The site on this bacterial fluoroacetyl-CoA-specific thioesterase-like domain-containing protein posed a mixed chemical problem. Polar helix side chains lay beside small hydrophobic residues, strands and loops, so a binder had to cover nonpolar surface while finding partners for the polar groups it shut away from water. The binder here was a nanobody, altered by successive replacements. All structures and outcomes below came from computational prediction, and binding was never measured.

Target sequence: MDIEPGATAEVSTTVTPDRTADAMGNTGVLVLATPFLIGLLENAAHAVLAPHLPPGAGTVGTMVEMKHLAATPVGMKVRAKATLLETDGKRFLFGVEAWDDRDKVAEGRHERVLAPDIQKLVARAMKKAAV

Starting nanobody: QVQLVETGGGLVQPGGSLRLSCAASGFNISDHSFGWARQVPGKGLEWVSYIFSDGSTAYQDSVKGRFTISRDNAKSTVYLQMNSLKPEDTAVYYCATERSGGGSAYGPESWGQGTQVTVSS

This is the structural model for those sequences.
Amino acid sequence: MDIEPGATAEVSTTVTPDRTADAMGNTGVLVLATPFLIGLLENAAHAVLAPHLPPGAGTVGTMVEMKHLAATPVGMKVRAKATLLETDGKRFLFGVEAWDDRDKVAEGRHERVLAPDIQKLVARAMKKAAV
Amino acid sequence: QVQLVETGGGLVQPGGSLRLSCAASGFNISDHSFGWARQVPGKGLEWVSYIFSDGSTAYQDSVKGRFTISRDNAKSTVYLQMNSLKPEDTAVYYCATERSGGGSAYGPESWGQGTQVTVSS
Repeated sequence: MDIEPGATAEVSTTVTPDRTADAMGNTGVLVLATPFLIGLLENAAHAVLAPHLPPGAGTVGTMVEMKHLAATPVGMKVRAKATLLETDGKRFLFGVEAWDDRDKVAEGRHERVLAPDIQKLVARAMKKAAV
Repeated sequence: QVQLVETGGGLVQPGGSLRLSCAASGFNISDHSFGWARQVPGKGLEWVSYIFSDGSTAYQDSVKGRFTISRDNAKSTVYLQMNSLKPEDTAVYYCATERSGGGSAYGPESWGQGTQVTVSS
């Protein structure tokens, strides 16, 4: 991998009703659900790595350490940024942050690990479910 | 068989607009992410924008506020709306796709043939 610490990417989305805590069973809580915010942070980390991945390779998340600092209502935009902090070419540790229009809504760390043959990893996981 | 076909390139004056289309066939695009990349003659390939299967988007800093990526899963098409075009946006633009499932990431599986965008007075 030809990527260096300090590389960044930012992703954004607008909060839709289907990505709220209400949609996850917390009736009436019409704000961005923590699991979807985690997904957005992971997408930011992907956006750092994806241009550098060889064919057939992928990465898998191995750690998420995040504080969800503020609620973001339906209709508001959220931006998530990942910054590569450390790598040995196989493990990638990111600093992650997110904001809406008014507040910082997340901060933390995220680790991804190179999976040189992602289909092999999936096949092994599927075997566990079969017997 | 996965196929991507870019259209919508052309010659435009500075300040003008173009809309690129990436028509996808041979797969269900709803579980895929898409990227636009561009190649300036004599330079390497640089990414421009991503759209993830969940609809979240990313942009290179030089195009933020001017370019908008979008997708229409029913038409199996990804778009790049390019406004306020500058001479430095001149390049061949490529669409690429990859499988994206939650937190997993892959390199591009398939590329289109490219479409030329030229911004010149």

Residues are numbered sequentially along each chain, with no antibody scheme. In the starting model, CDR2 lay against the target's V11, S12, R19, N43 and H46, while framework residue W47 rested on the target's P51. CDR3 met the target's H46, A57, T59, R112 and I118, in several cases through its backbone.

The first design carried Y106V in CDR3, and computed binding stayed about the same. The tyrosine had rested against the target's I118, whereas the shorter valine only grazed the target's H46, A57, G58 and T59. The aromatic ring therefore seemed dispensable in this setting. The starting nanobody remained the best design so far.

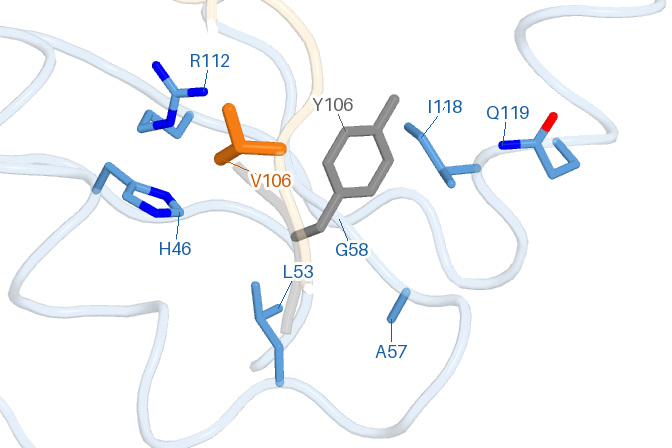
Y106V near the target's H46, A57, G58 and I118, with the old side chain in gray, the new one in orange and target residues in blue. Each close-up shows one of several predicted models, with close polar atoms joined by dashes; some don't hold up in repeat predictions, and the text doesn't count them.

The replacement E109R, also in CDR3, was predicted to improve binding. The glutamate had found no lasting partner, but the arginine lay against the target's A50 and hydrogen-bonded to its backbone. Arginine can donate to a backbone carbonyl, which glutamate normally cannot, and this plausibly outweighed the loss of a backbone hydrogen bond from the binder's D54 to the target's R19. This became the best design so far, and R109 was carried forward.

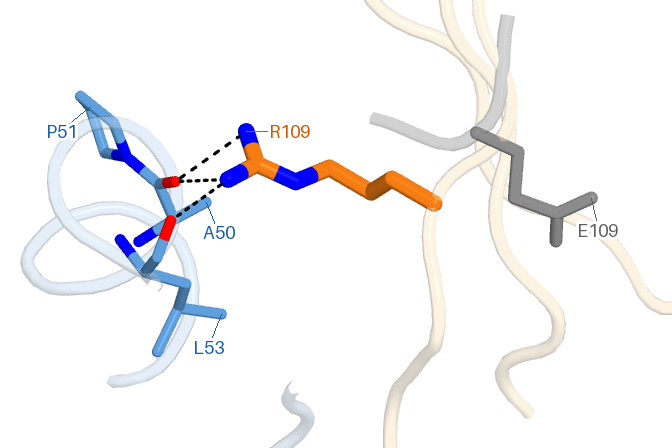
E109R beside the target's A50, P51 and L53.

With G103D and Y106E together in CDR3, computed binding went down sharply. G103 had made a backbone hydrogen bond to the target's R112, while the aspartate merely brushed R112 and E42. Y106 sat differently in the R109 background, hydrogen-bonding to the target's N43, leaning on H46 and R112, and pairing its backbone with T59. The glutamate touched and hydrogen-bonded to H46 but lost the rest. Extra negative charge near the target's E42 may have hurt, though the two replacements could not be separated. Neither was kept.

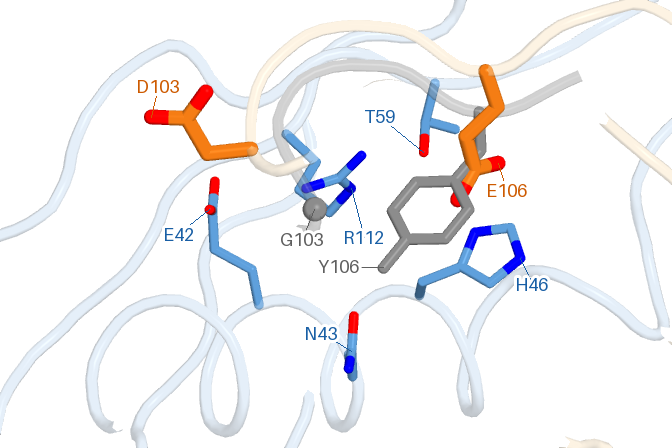
G103D and Y106E with the target's E42, N43, H46, T59 and R112.

The next design combined F52Q in CDR2 with Y106N in CDR3 and was predicted to impair binding severely. F52 had covered the target's V11 and N43, and Y106 had reached N43, H46, T59 and R112. With both rings exchanged for amides, the nanobody could not be placed reliably, so no new contacts could be read. Lost nonpolar surface was a reasonable explanation, without pointing to either position alone, and the pair was dropped.

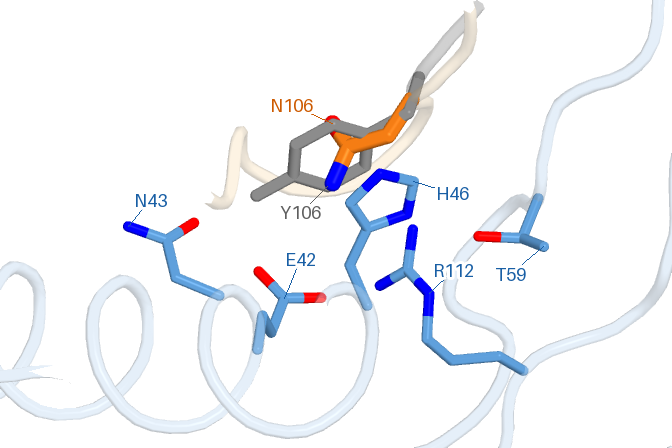
Y106N among the target's E42, N43, H46, T59 and R112.

P108L and R109E were tried together in CDR3, and computed binding went down. P108 had rested on the target's G56 and R109 had engaged A50, but neither new residue held on to anything. The nanobody also shifted, breaking the backbone pairing of its S104 with the target's G61 and the contacts of its Y106 with the target's N43 and H46. Undoing the arginine probably contributed, and losing the rigid proline may have too. The E109R design stayed the best so far.

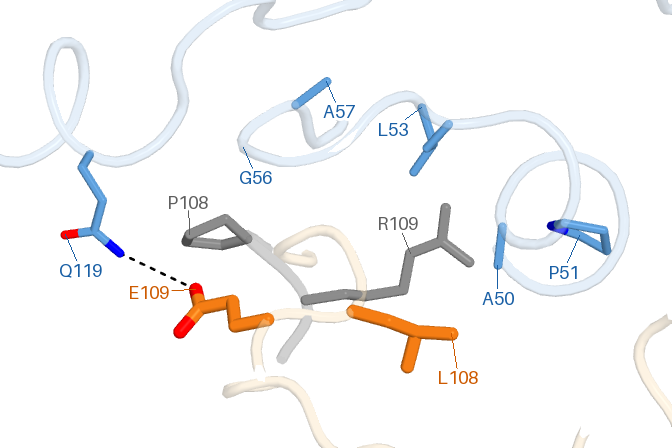
P108L and R109E near the target's A50, P51, G56 and A57.

For E98R in CDR3, the prediction was a large drop in binding. The glutamate had lain against the target's H46 and hydrogen-bonded to it, whereas the arginine design gave no trustworthy arrangement of the complex. A carboxylate can accept a hydrogen bond from histidine, and a longer, positively charged donor was presumably a poor substitute. E98 was retained.

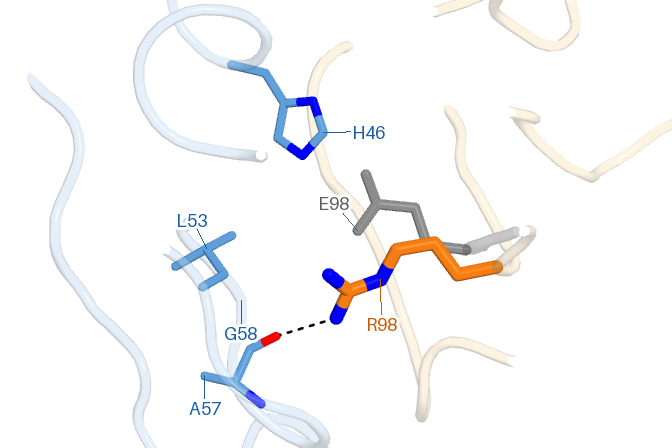
E98R beside the target's H46, L53, A57 and G58.

Pairing S56R in CDR2 with S104V in CDR3 made computed binding go down steeply. S56 had hydrogen-bonded to the target's N43, and S104 had paired backbone to backbone with the target's G61. The new complex was too uncertain to interpret. Both replacements added bulk where a small residue had approached the target closely, so either could have caused crowding, and both were discarded.

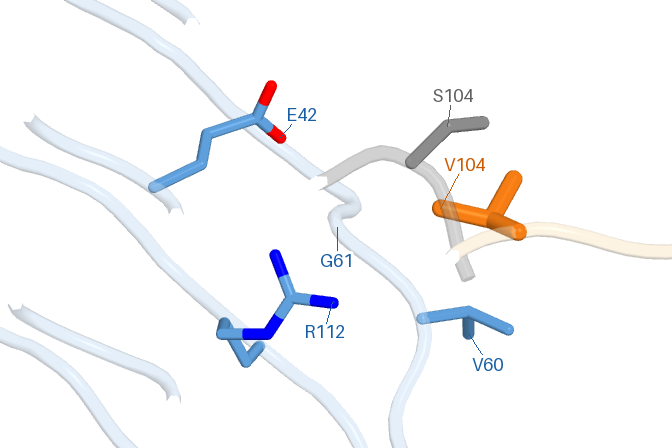
S104V, laid onto the earlier design's pose, with the target's E42, V60, G61 and R112.

G107F put a ring into CDR3, and computed binding went up. The glycine had only skimmed the target's A57 and G58, while the phenylalanine reached the target's I118. The binder's P108 also gained contact with the target's A57, although its Y106 left R112. Burying a phenyl ring against isoleucine was the likely benefit. This design, holding F107 and R109, became the best so far.

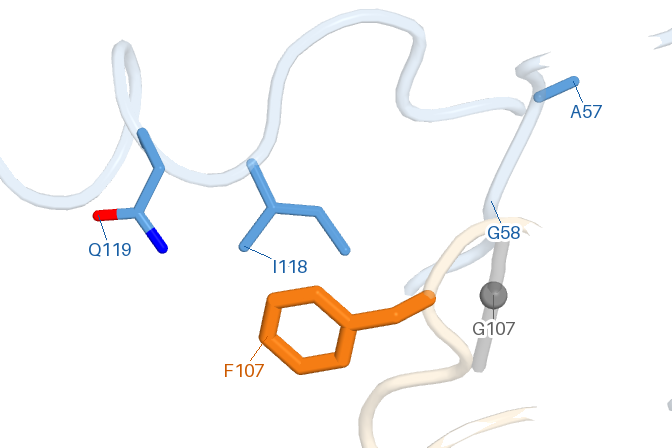
G107F with the target's A57, G58, I118 and Q119.

The replacement S56T in CDR2 was predicted to impair binding greatly. The serine's hydrogen bond to the target's N43 vanished, and the threonine instead touched the target's V11, T13 and L40 and hydrogen-bonded to T13. The binder's D54 also left N43, forming a salt bridge with the target's R19, and its Y106 regained the target's R112. These added contacts did not compensate, which suggested that even an extra methyl group disturbed the fit of CDR2 around N43. Serine stayed.

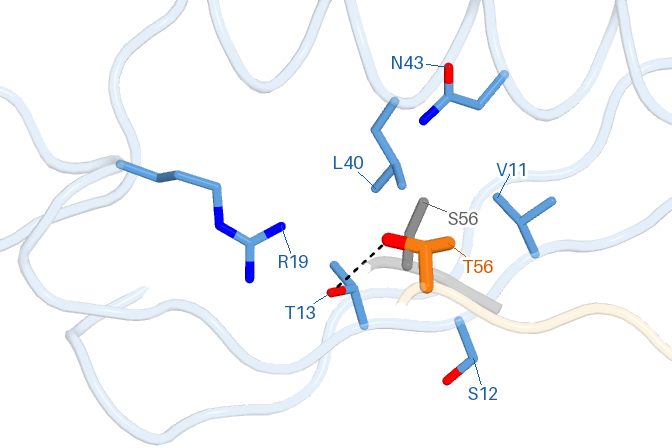
S56T among the target's V11, T13, R19, L40 and N43.

F107G with P108F moved the ring one place along CDR3, and computed binding went down by a wide margin. The restored glycine had just a glancing approach to the target's A57, G58 and I118. The new phenylalanine scarcely met A57, where proline had sat against both G56 and A57, and the binder's G103 lost its hydrogen bond to the target's R112. The ring apparently could not do the same work from position 108, though loss of the proline may also have mattered. The G107F design remained the best so far.

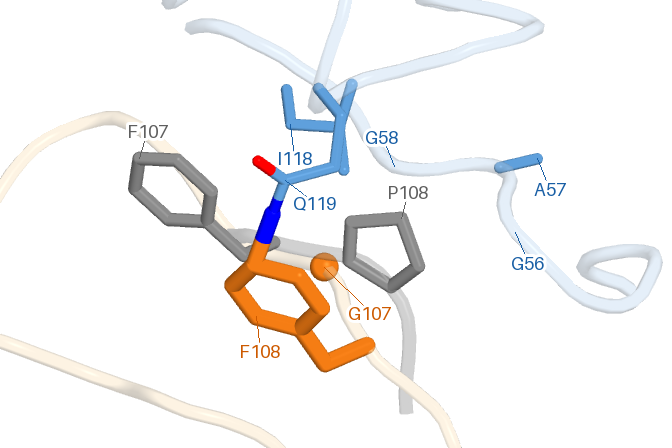
F107G and P108F near the target's G56, A57, G58 and I118.

A design with F52V and T57G in CDR2 was predicted to bind far more weakly. F52 had spanned the target's V11 and N43, and T57 had paired its backbone with the target's S12. No dependable placement emerged for the new design. Valine offered less surface and glycine could have loosened the paired backbone, but their shares were unknown, and neither was adopted.

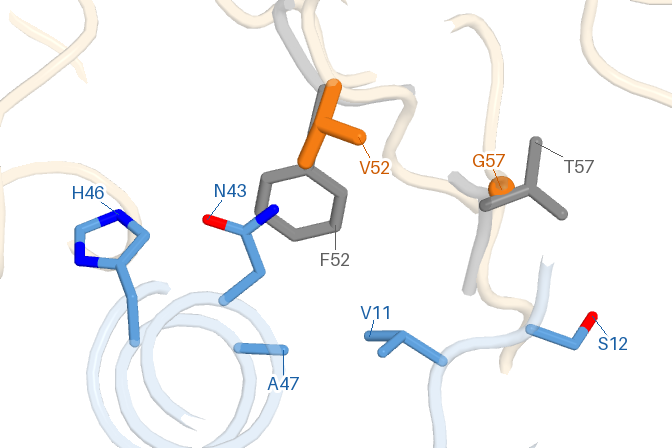
F52V and T57G, laid onto the earlier design's pose, with the target's V11, S12, N43 and H46.

S56Q was tested alone, and computed binding fell heavily. In place of the serine's hydrogen bond to the target's N43, there was no credible model of the complex. Glutamine can form hydrogen bonds too, so the result suggested that size and reach mattered here as well as polarity. The replacement was set aside.

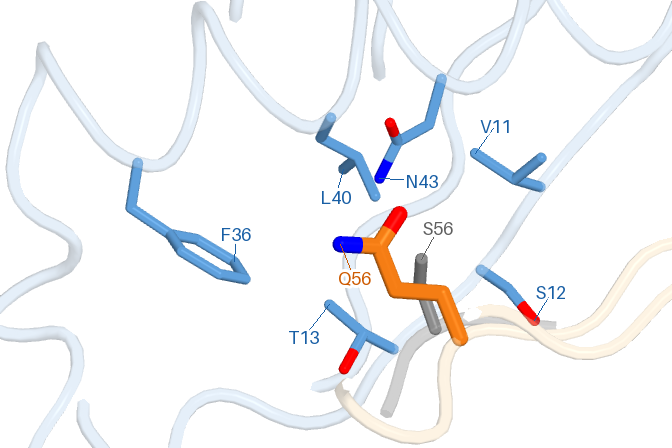
S56Q near the target's V11, S12, T13, L40 and N43.

The combination of S56R and S104R was predicted to impair binding drastically. The serines had bonded to the target's N43 and G61 respectively, and with arginines the nanobody's position was unresolved. Given the single replacements at position 56, S56R might have been enough to explain this, leaving the tolerance of position 104 unknown. Both serines were kept.

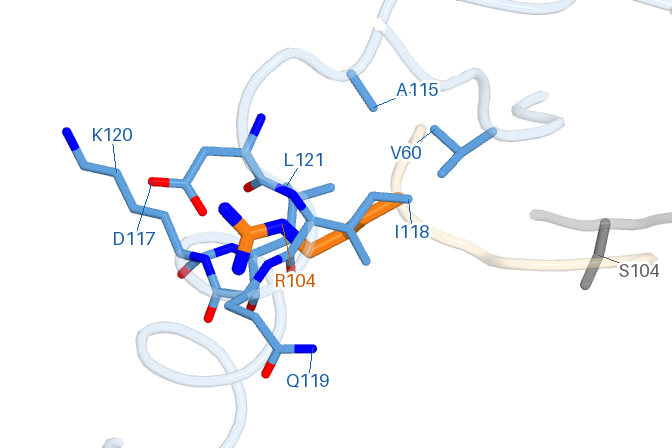
S104R, laid onto the earlier design's pose, near the target's V60, A115, D117 and I118.

With D54L in CDR2, computed binding was essentially unchanged. The aspartate's hydrogen bond to the target's N43 gave way to a leucine contact with G39 and a backbone hydrogen bond to R19. The binder's F52, S56 and Y106 picked up contacts with the target's H46, V11 and R112 respectively. Gains and losses seemed to balance, and the best design so far kept D54.

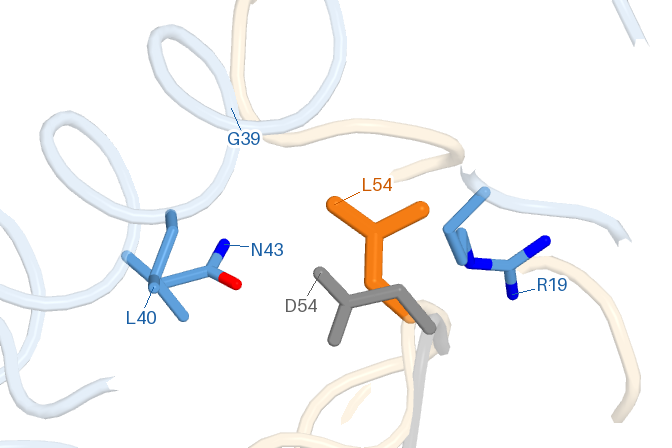
D54L beside the target's R19, G39, L40 and N43.

After G103K in CDR3, computed binding went down markedly. The lysine lay against the target's G39 and N43, but the glycine's backbone hydrogen bond to R112 was gone. Since the aspartate design had also lost that bond, the loop may have needed glycine's small size or flexibility more than either charge. The lysine was not carried forward.

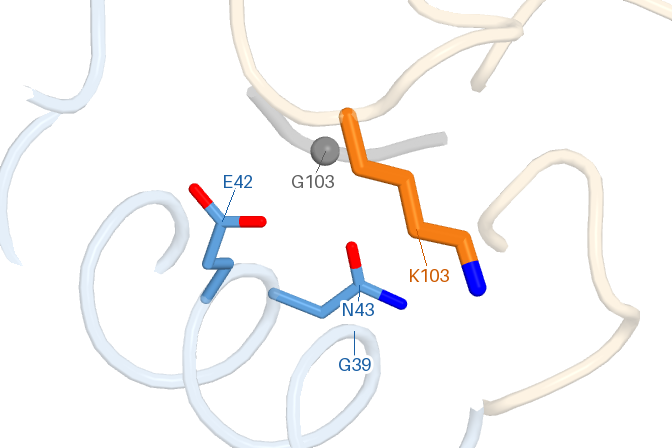
G103K with the target's G39, E42 and N43.

Y50M in CDR2 together with Y106V in CDR3 was predicted to improve binding. Methionine covered the target's A47 and A50 as tyrosine had. Valine gave up the hydrogen bond to the target's N43 but kept the H46 contact and the backbone pairing with T59, while the binder's F52 gained contact with H46. These contacts did not clearly explain the gain. Y106V alone had been neutral, but in a different background, so neither replacement could take the credit. Both were kept.

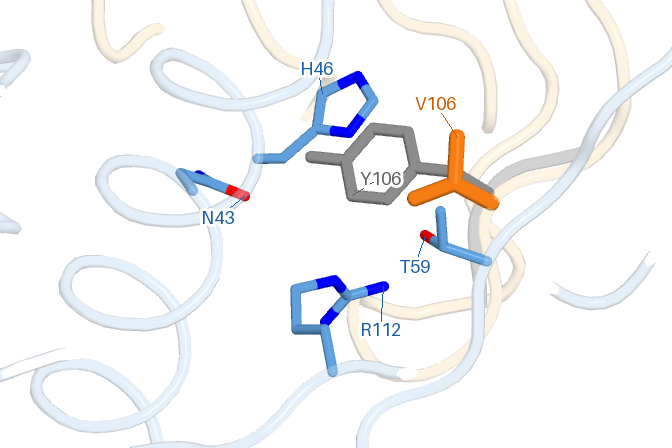
Y106V with the target's N43, H46, T59 and R112.

That design was the best overall. It carried Y50M, Y106V, G107F and E109R, had a confidently modelled interface, and was predicted to bind far better than the starting nanobody.

Final nanobody: QVQLVETGGGLVQPGGSLRLSCAASGFNISDHSFGWARQVPGKGLEWVSMIFSDGSTAYQDSVKGRFTISRDNAKSTVYLQMNSLKPEDTAVYYCATERSGGGSAVFPRSWGQGTQVTVSS

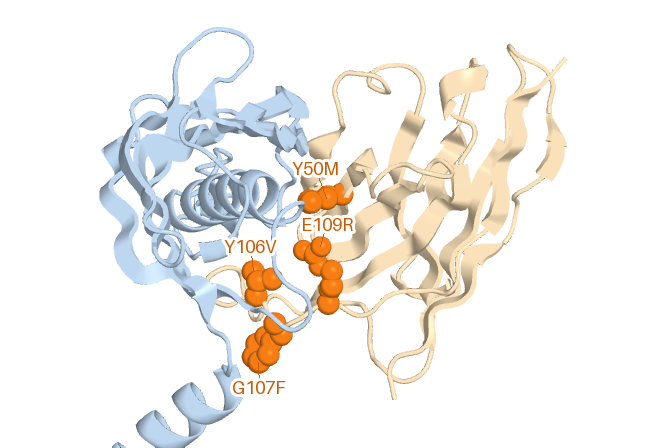
The final complex, with the target in pale blue, the binder in pale orange and side chains that differ from the start as orange spheres.

For this target, the predictions favored a close polar fit at the helix carrying N43 and H46, with serine at binder position 56 and glutamate at 98. Around it they favored nonpolar cover, with F107 on the target's I118 and, less directly tested, F52 on V11, M50 on A47 and A50, W47 on P51, and P108 on G56 to G58. Arginine at 109 suited the backbone of the target's A50. The binder's T57, S104 and V106 paired their backbones with the target's S12, G61 and T59, so the shape of these loops appeared worth preserving. Position 54 accepted aspartate or leucine, and 106 accepted tyrosine or valine. The predictions argued against enlarging S56, putting a charged side chain in place of G103, reversing the charge of E98, or giving up F52 or P108, though those two were only ever replaced alongside another residue.